Scientist: The target is a MarR family transcriptional regulator from Enterobacterales, with this sequence: MQLMTFTELDVHIAETGRRSLATRLVFALADCLDARIQGIDLDDFEQLSGYTRTNIRAAASSLKDAGVIDIIYYRESDDGSGRSVLAESVGNRWVKQHYRLSRSIVELFKRS

The starting design is a 79-residue minibinder: KSHIERRFLRFYRRGKRRGGDTLEWLQYLAISLLFVALGDTPEAEAIAKKIRAMSKEELIELMDAALDDEFSFSEYFGQ

Predicted structure:
Amino acid sequence: MQLMTFTELDVHIAETGRRSLATRLVFALADCLDARIQGIDLDDFEQLSGYTRTNIRAAASSLKDAGVIDIIYYRESDDGSGRSVLAESVGNRWVKQHYRLSRSIVELFKRS
Amino acid sequence: KSHIERRFLRFYRRGKRRGGDTLEWLQYLAISLLFVALGDTPEAEAIAKKIRAMSKEELIELMDAALDDEFSFSEYFGQ
Repeated sequence: MQLMTFTELDVHIAETGRRSLATRLVFALADCLDARIQGIDLDDFEQLSGYTRTNIRAAASSLKDAGVIDIIYYRESDDGSGRSVLAESVGNRWVKQHYRLSRSIVELFKRS
Repeated sequence: KSHIERRFLRFYRRGKRRGGDTLEWLQYLAISLLFVALGDTPEAEAIAKKIRAMSKEELIELMDAALDDEFSFSEYFGQ
């Protein structure tokens, strides 16, 4: 697997068109990694950052397409158990998003 | 200094101790800290251009200055 460089990461952050948002999201995910937490939900990052959901989704989609983050789509189970089940990215407002650093970025931060 | 800024500076200190302070890494940290501090503003973009032209030694001086609680990108770059 080809490892990403910090120069490439900076280019991908700039390409989001939302540099401050994208930077804060990547940093929040790096904090999660340090704390041994898998990642952060869209809802939590919205609350933490104050950015709109629309802007967060747009930046996250760009970062995912560039290989900087992974997006896990999920929803609550219909059986009332409180369990989460994987979902398709179909534009349904009830589908939740979870963000994690990609393996390439995890390895990049470990090298530094 | 904000909570986020202090966490970025912790990354810098850790990376510096590990001997991993390459030009690319320093540029990434400095530009990241810049946009966290100033937001998506024309001022931040102008300073980012200056940061991309800085040498490794200049970037280390910048990041060391940023450790100071009174540090300001605007003052450092004469804005």

Where does it sit on the target?

Colleague: On a mostly helical site. The target offers hydrophobic side chains at F6, L9, I13 and F27, an acidic patch at D31 and D34, and backbone hydrogen-bonding groups at R19, S20 and R24. The binder meets these mainly with its first two helices and a loop. All structures and outcomes here are computed rather than measured, with each effect judged by comparing predicted interfaces.

Scientist: Call the best design at any point the template. What does R7V, in the binder's first helix, do?

Colleague: Predicted binding is improved, and this mutant becomes the template. The arginine lies against target F27 and forms a salt bridge with target D31. Valine only touches D31, but binder R10 takes over the salt bridge. Binder F11 also gains contact with target D34, and binder Y28 with target I13. A shorter side chain may let its neighbours settle in while the charge pairing survives.

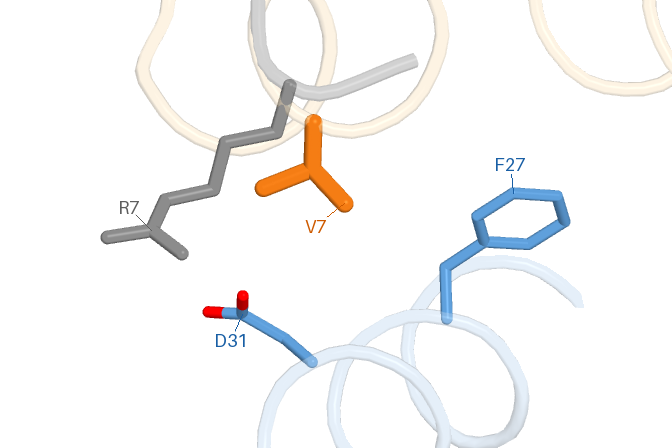
R7V beside target F27 and D31, with the old side chain gray, the new one orange and target residues blue. In every panel, a dashed line is a polar contact in that particular model; the description keeps to bonds found in a majority of the models.

Scientist: What about F35Y, in the second helix?

Colleague: Predicted binding is essentially unchanged, so the template keeps phenylalanine. Either ring rests on target R19, and either residue hydrogen-bonds to target S20 through its backbone. The added hydroxyl finds no partner on the target.

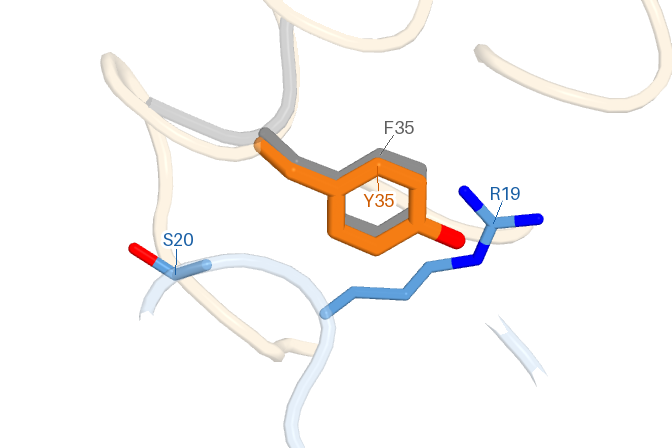
F35Y with target R19 and S20.

Scientist: And V36Y, next door?

Colleague: That mutant comes out far behind in the prediction, and valine stays. Tyrosine still touches target R24, but the hydrogen bond from the binder's backbone to that residue is gone. The large ring probably keeps the helix from approaching closely enough to form it.

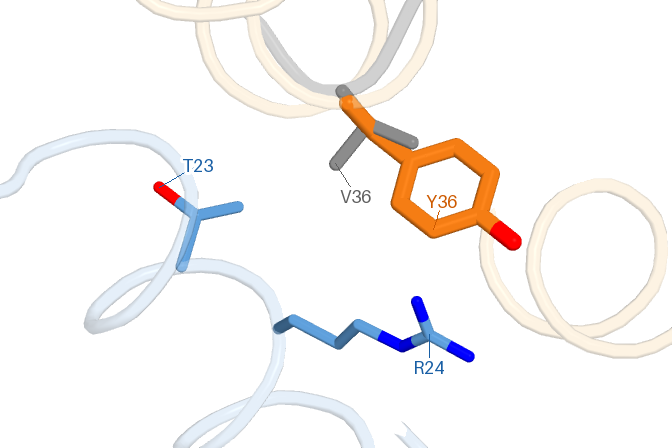
V36Y with target T23 and R24.

Scientist: How does Y28I, earlier in that helix, fare?

Colleague: Predicted binding is reduced, so the replacement is dropped. Tyrosine spans a hydrophobic patch made of target F6, L9, I13, F27 and F109. Isoleucine keeps F6 and L9 and adds target D10, but loses the other three. Binder W25 picks up target F109, apparently without making up the difference. A short, branched side chain seems to lack the reach of a ring here.

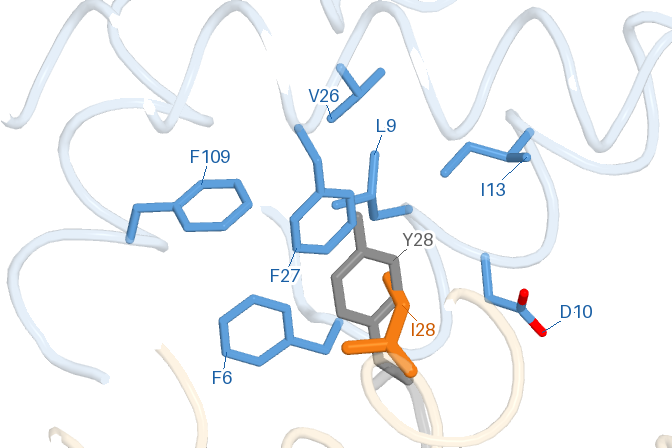
Y28I among target F6, L9, D10, I13, F27 and F109.

Scientist: Back in the first helix, what happens with F11Y?

Colleague: It comes out about level with the template and is not kept. Phenylalanine contacts target F27, A30 and D34. Tyrosine retains these, reaches target F109, and hydrogen-bonds to D34 and the backbone of A30, while binder I4 gains target A28. The extra contacts bring no clear benefit, perhaps because a hydroxyl must give up bonds to water to make them.

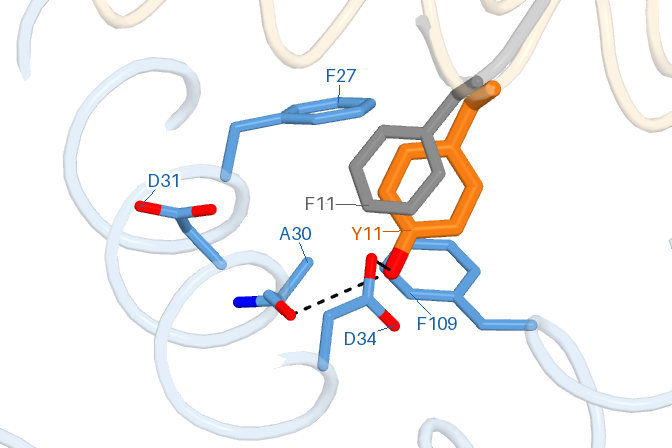
F11Y with target F27, A30, D34 and F109.

Scientist: What does R18P do, further along that helix?

Colleague: Predicted binding is greatly reduced, and arginine stays. The arginine hydrogen-bonds to the backbone of target S112, whereas proline has no stable contact with the target. Proline also lacks the amide hydrogen that a helix uses, so it may distort the binder locally. A backbone hydrogen bond appears between binder D40 and target S20, but does not rescue the mutant.

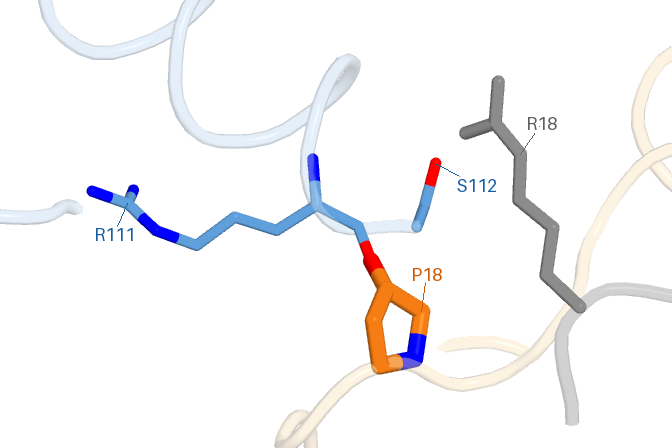
R18P near target R111 and S112, with the old binder laid onto the new pose.

Scientist: And D40E, in the loop after the second helix?

Colleague: It falls far behind in the prediction, so the template keeps aspartate. Aspartate hydrogen-bonds to the backbone of both target R19 and S20. Glutamate still touches and bonds to R19, but loses S20. Elsewhere, target F109 trades its contact with binder Y28 for one with binder W25. The charge is the same, so the likely problem is geometry: an extra methylene moves the carboxylate away from where it can accept both bonds.

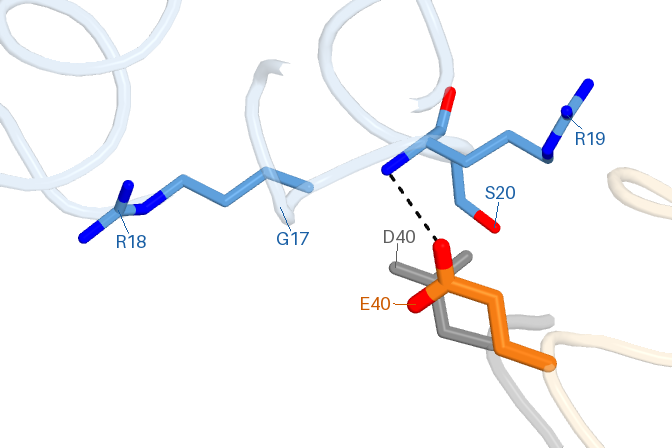
D40E with target G17, R18, R19 and S20.

Scientist: What about Y28F, in the second helix?

Colleague: This mutant comes out ahead in the prediction and is the new template. Phenylalanine keeps the tyrosine's contacts with target F6, L9, I13 and F27, gives up target F109 and adds target D10. Taken with the isoleucine result, this suggests that the ring supplies the useful reach, while the hydroxyl is a burden in such hydrophobic surroundings.

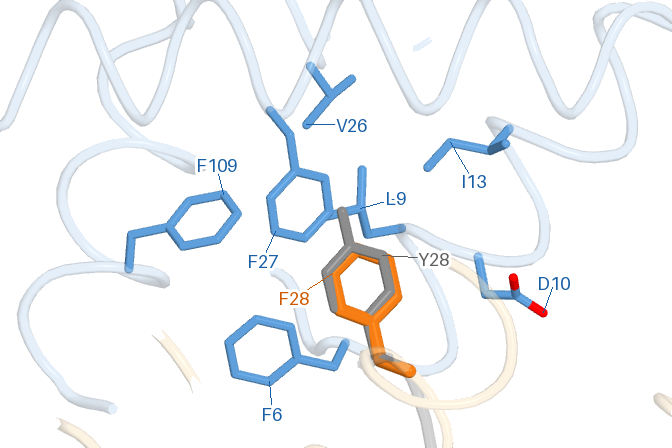
Y28F among target F6, L9, D10, I13, F27 and F109.

Scientist: How does F11L, in the first helix, compare with that template?

Colleague: Predicted binding is about the same, and phenylalanine remains. Leucine holds on to target F27 but no longer reaches target A30 or D34. Those contacts seem to contribute little, which fits tyrosine's failure to gain from adding to them.

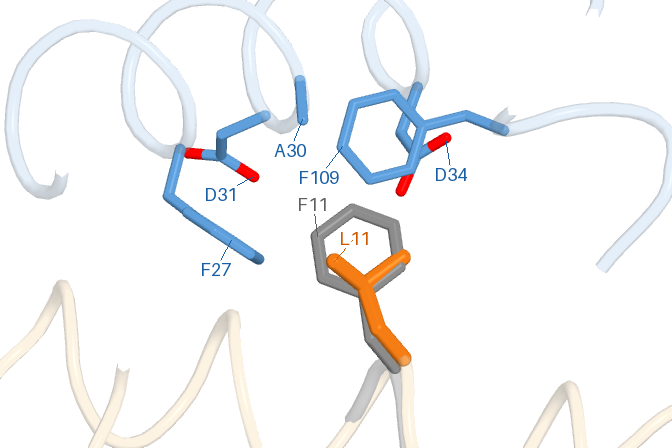
F11L with target F27, A30 and D34.

Scientist: And R18W, in the same helix?

Colleague: Predicted binding is reduced, so arginine stays again. Tryptophan loses the hydrogen bond to the backbone of target S112 and finds no lasting contact of its own, although binder W25 gains target F109. Both replacements at this position lose that bond, which suggests that a long, flexible hydrogen-bond donor suits the end of the target chain.

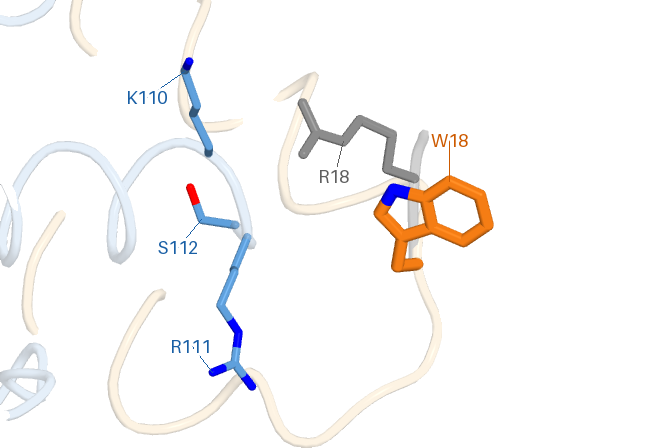
R18W near target K110, R111 and S112.

Scientist: What comes of F8I, also in the first helix?

Colleague: Predicted binding is improved, and the replacement joins the template. Phenylalanine touches target T23 and F27, and isoleucine only F27. However, binder I4 now reaches target R24 and A28, and binder V7 reaches target F27. Removing the bulky ring plausibly lets this stretch of helix fit more snugly.

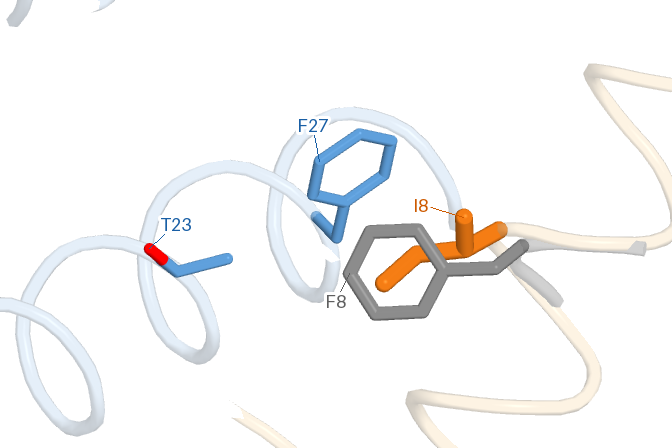
F8I with target T23 and F27.

Scientist: Moving to the early part of the second helix, what does E24L do?

Colleague: It leaves predicted binding effectively unchanged and is not adopted. Glutamate lies against target T7 and hydrogen-bonds to it, while leucine only grazes target F6 and T7. Losing the bond has no clear cost.

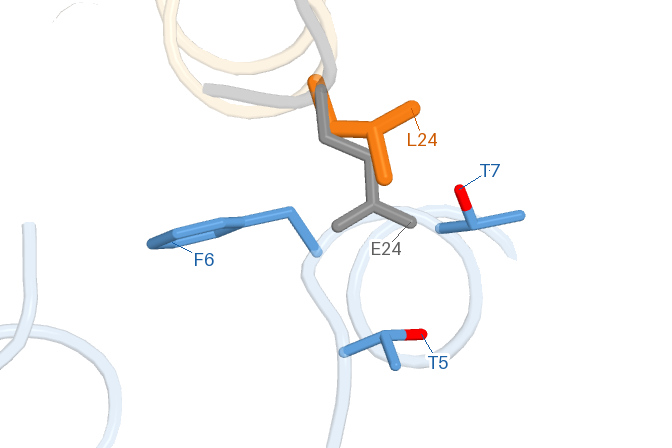
E24L with target T5, F6 and T7.

Scientist: And E24D?

Colleague: The prediction puts it level with the template, which keeps glutamate. The shorter aspartate preserves the charge, but loses target T7 and rests against target F6 instead.

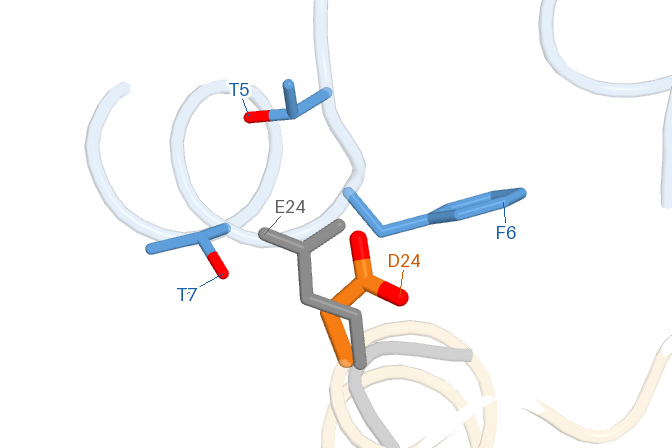
E24D with target T5, F6 and T7.

Scientist: What if the side chain goes altogether, with E24G?

Colleague: Predicted binding is again about unchanged, and the template stands. Glycine makes only glancing contact with target F6 and T7. Since hydrophobic, shorter and absent side chains all do about as well, the glutamate's bond to T7 is probably dispensable.

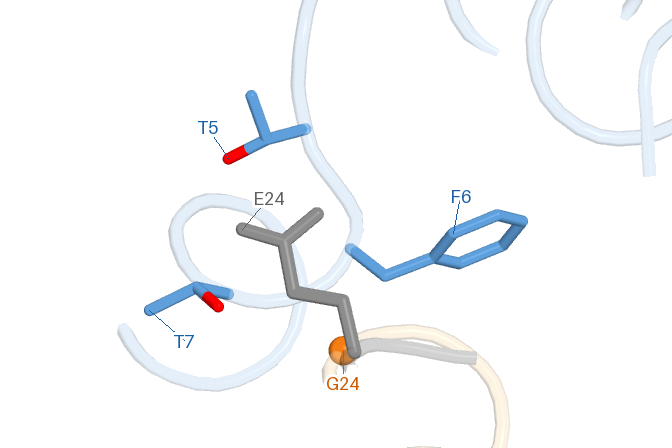
E24G with target T5, F6 and T7.

Scientist: How about I4L, near the start of the first helix?

Colleague: It comes out neither ahead nor behind in the prediction, so isoleucine stays. Both isomers sit against target R24, F27 and A28, and the position of the branch appears to matter little.

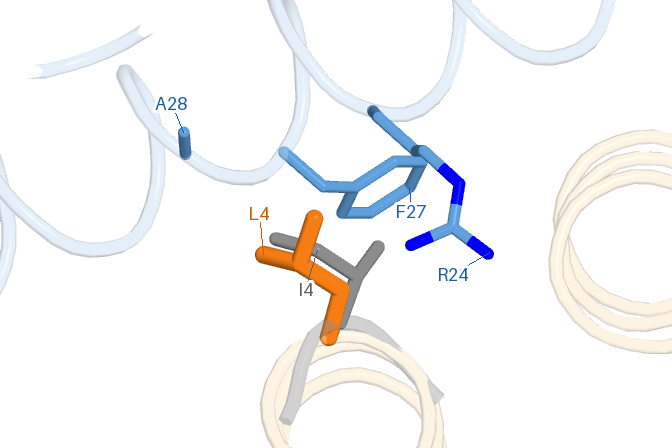
I4L with target R24, F27 and A28.

Scientist: What does V36A do in the second helix?

Colleague: Predicted binding holds steady, and valine is retained. Alanine gives up valine's packing against target T23 and R24, but its backbone still hydrogen-bonds to R24. Tyrosine shows the opposite pattern, keeping packing and losing the bond at a large cost. The inference is that this position must be small enough for the backbone to get close.

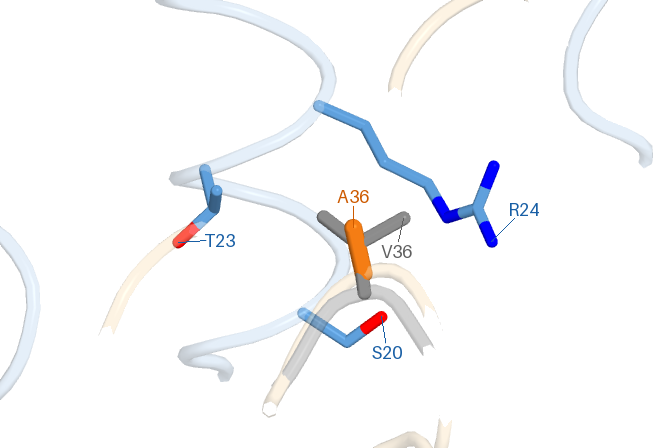
V36A with target S20, T23 and R24.

Scientist: And F11Y, in the first helix of the current template?

Colleague: Predicted binding is unchanged here too, and phenylalanine stays. Both rings contact target A30, D34 and F109, and tyrosine again adds hydrogen bonds to D34 and the A30 backbone. Binder E24 meanwhile loses its hold on target T7, though the replacements there suggest that matters little. In both backgrounds, the new hydrogen bonds bring no clear gain.

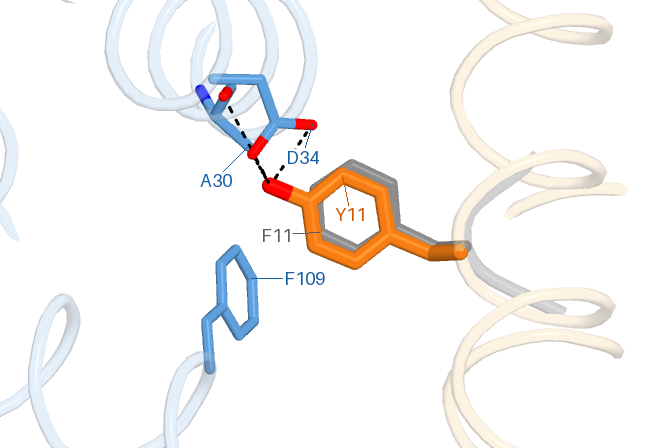
F11Y with target A30, D34 and F109.

Scientist: Which design ranks highest overall?

Colleague: The one carrying R7V, Y28F and F8I, which comes out far ahead of the start in the prediction and has a confidently modelled interface. Its sequence is: KSHIERVILRFYRRGKRRGGDTLEWLQFLAISLLFVALGDTPEAEAIAKKIRAMSKEELIELMDAALDDEFSFSEYFGQ

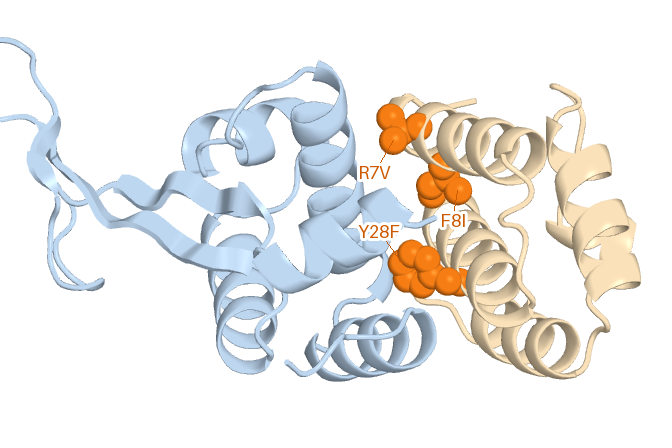
The whole final complex, with the target pale blue, the binder pale orange and the side chains from R7V, F8I and Y28F as orange spheres.

Scientist: So what does this target want from a binder?

Colleague: The predictions favor a plain aromatic ring at binder position 28, covering target F6, L9, I13 and F27. They favor compact hydrophobic side chains at binder positions 4, 7 and 8 around target F27. Beside these, binder R10 and R14 pair with the target's acidic patch, though no replacement tests them.

They also favor preserving hydrogen bonds that involve backbone: aspartate at binder position 40 for target R19 and S20, and a small residue at binder position 36 for target R24. Arginine is preferred at binder position 18, although its bond to target S112 is not a steady feature of the final model, so that explanation is tentative.

On the binder, the things to avoid are a bulky ring at 36, glutamate at 40, proline or tryptophan at 18, and isoleucine at 28. Positions 11, 24 and 35 tolerate the replacements tried, and adding a hydroxyl at 11 or 35 leaves predicted binding about where it is.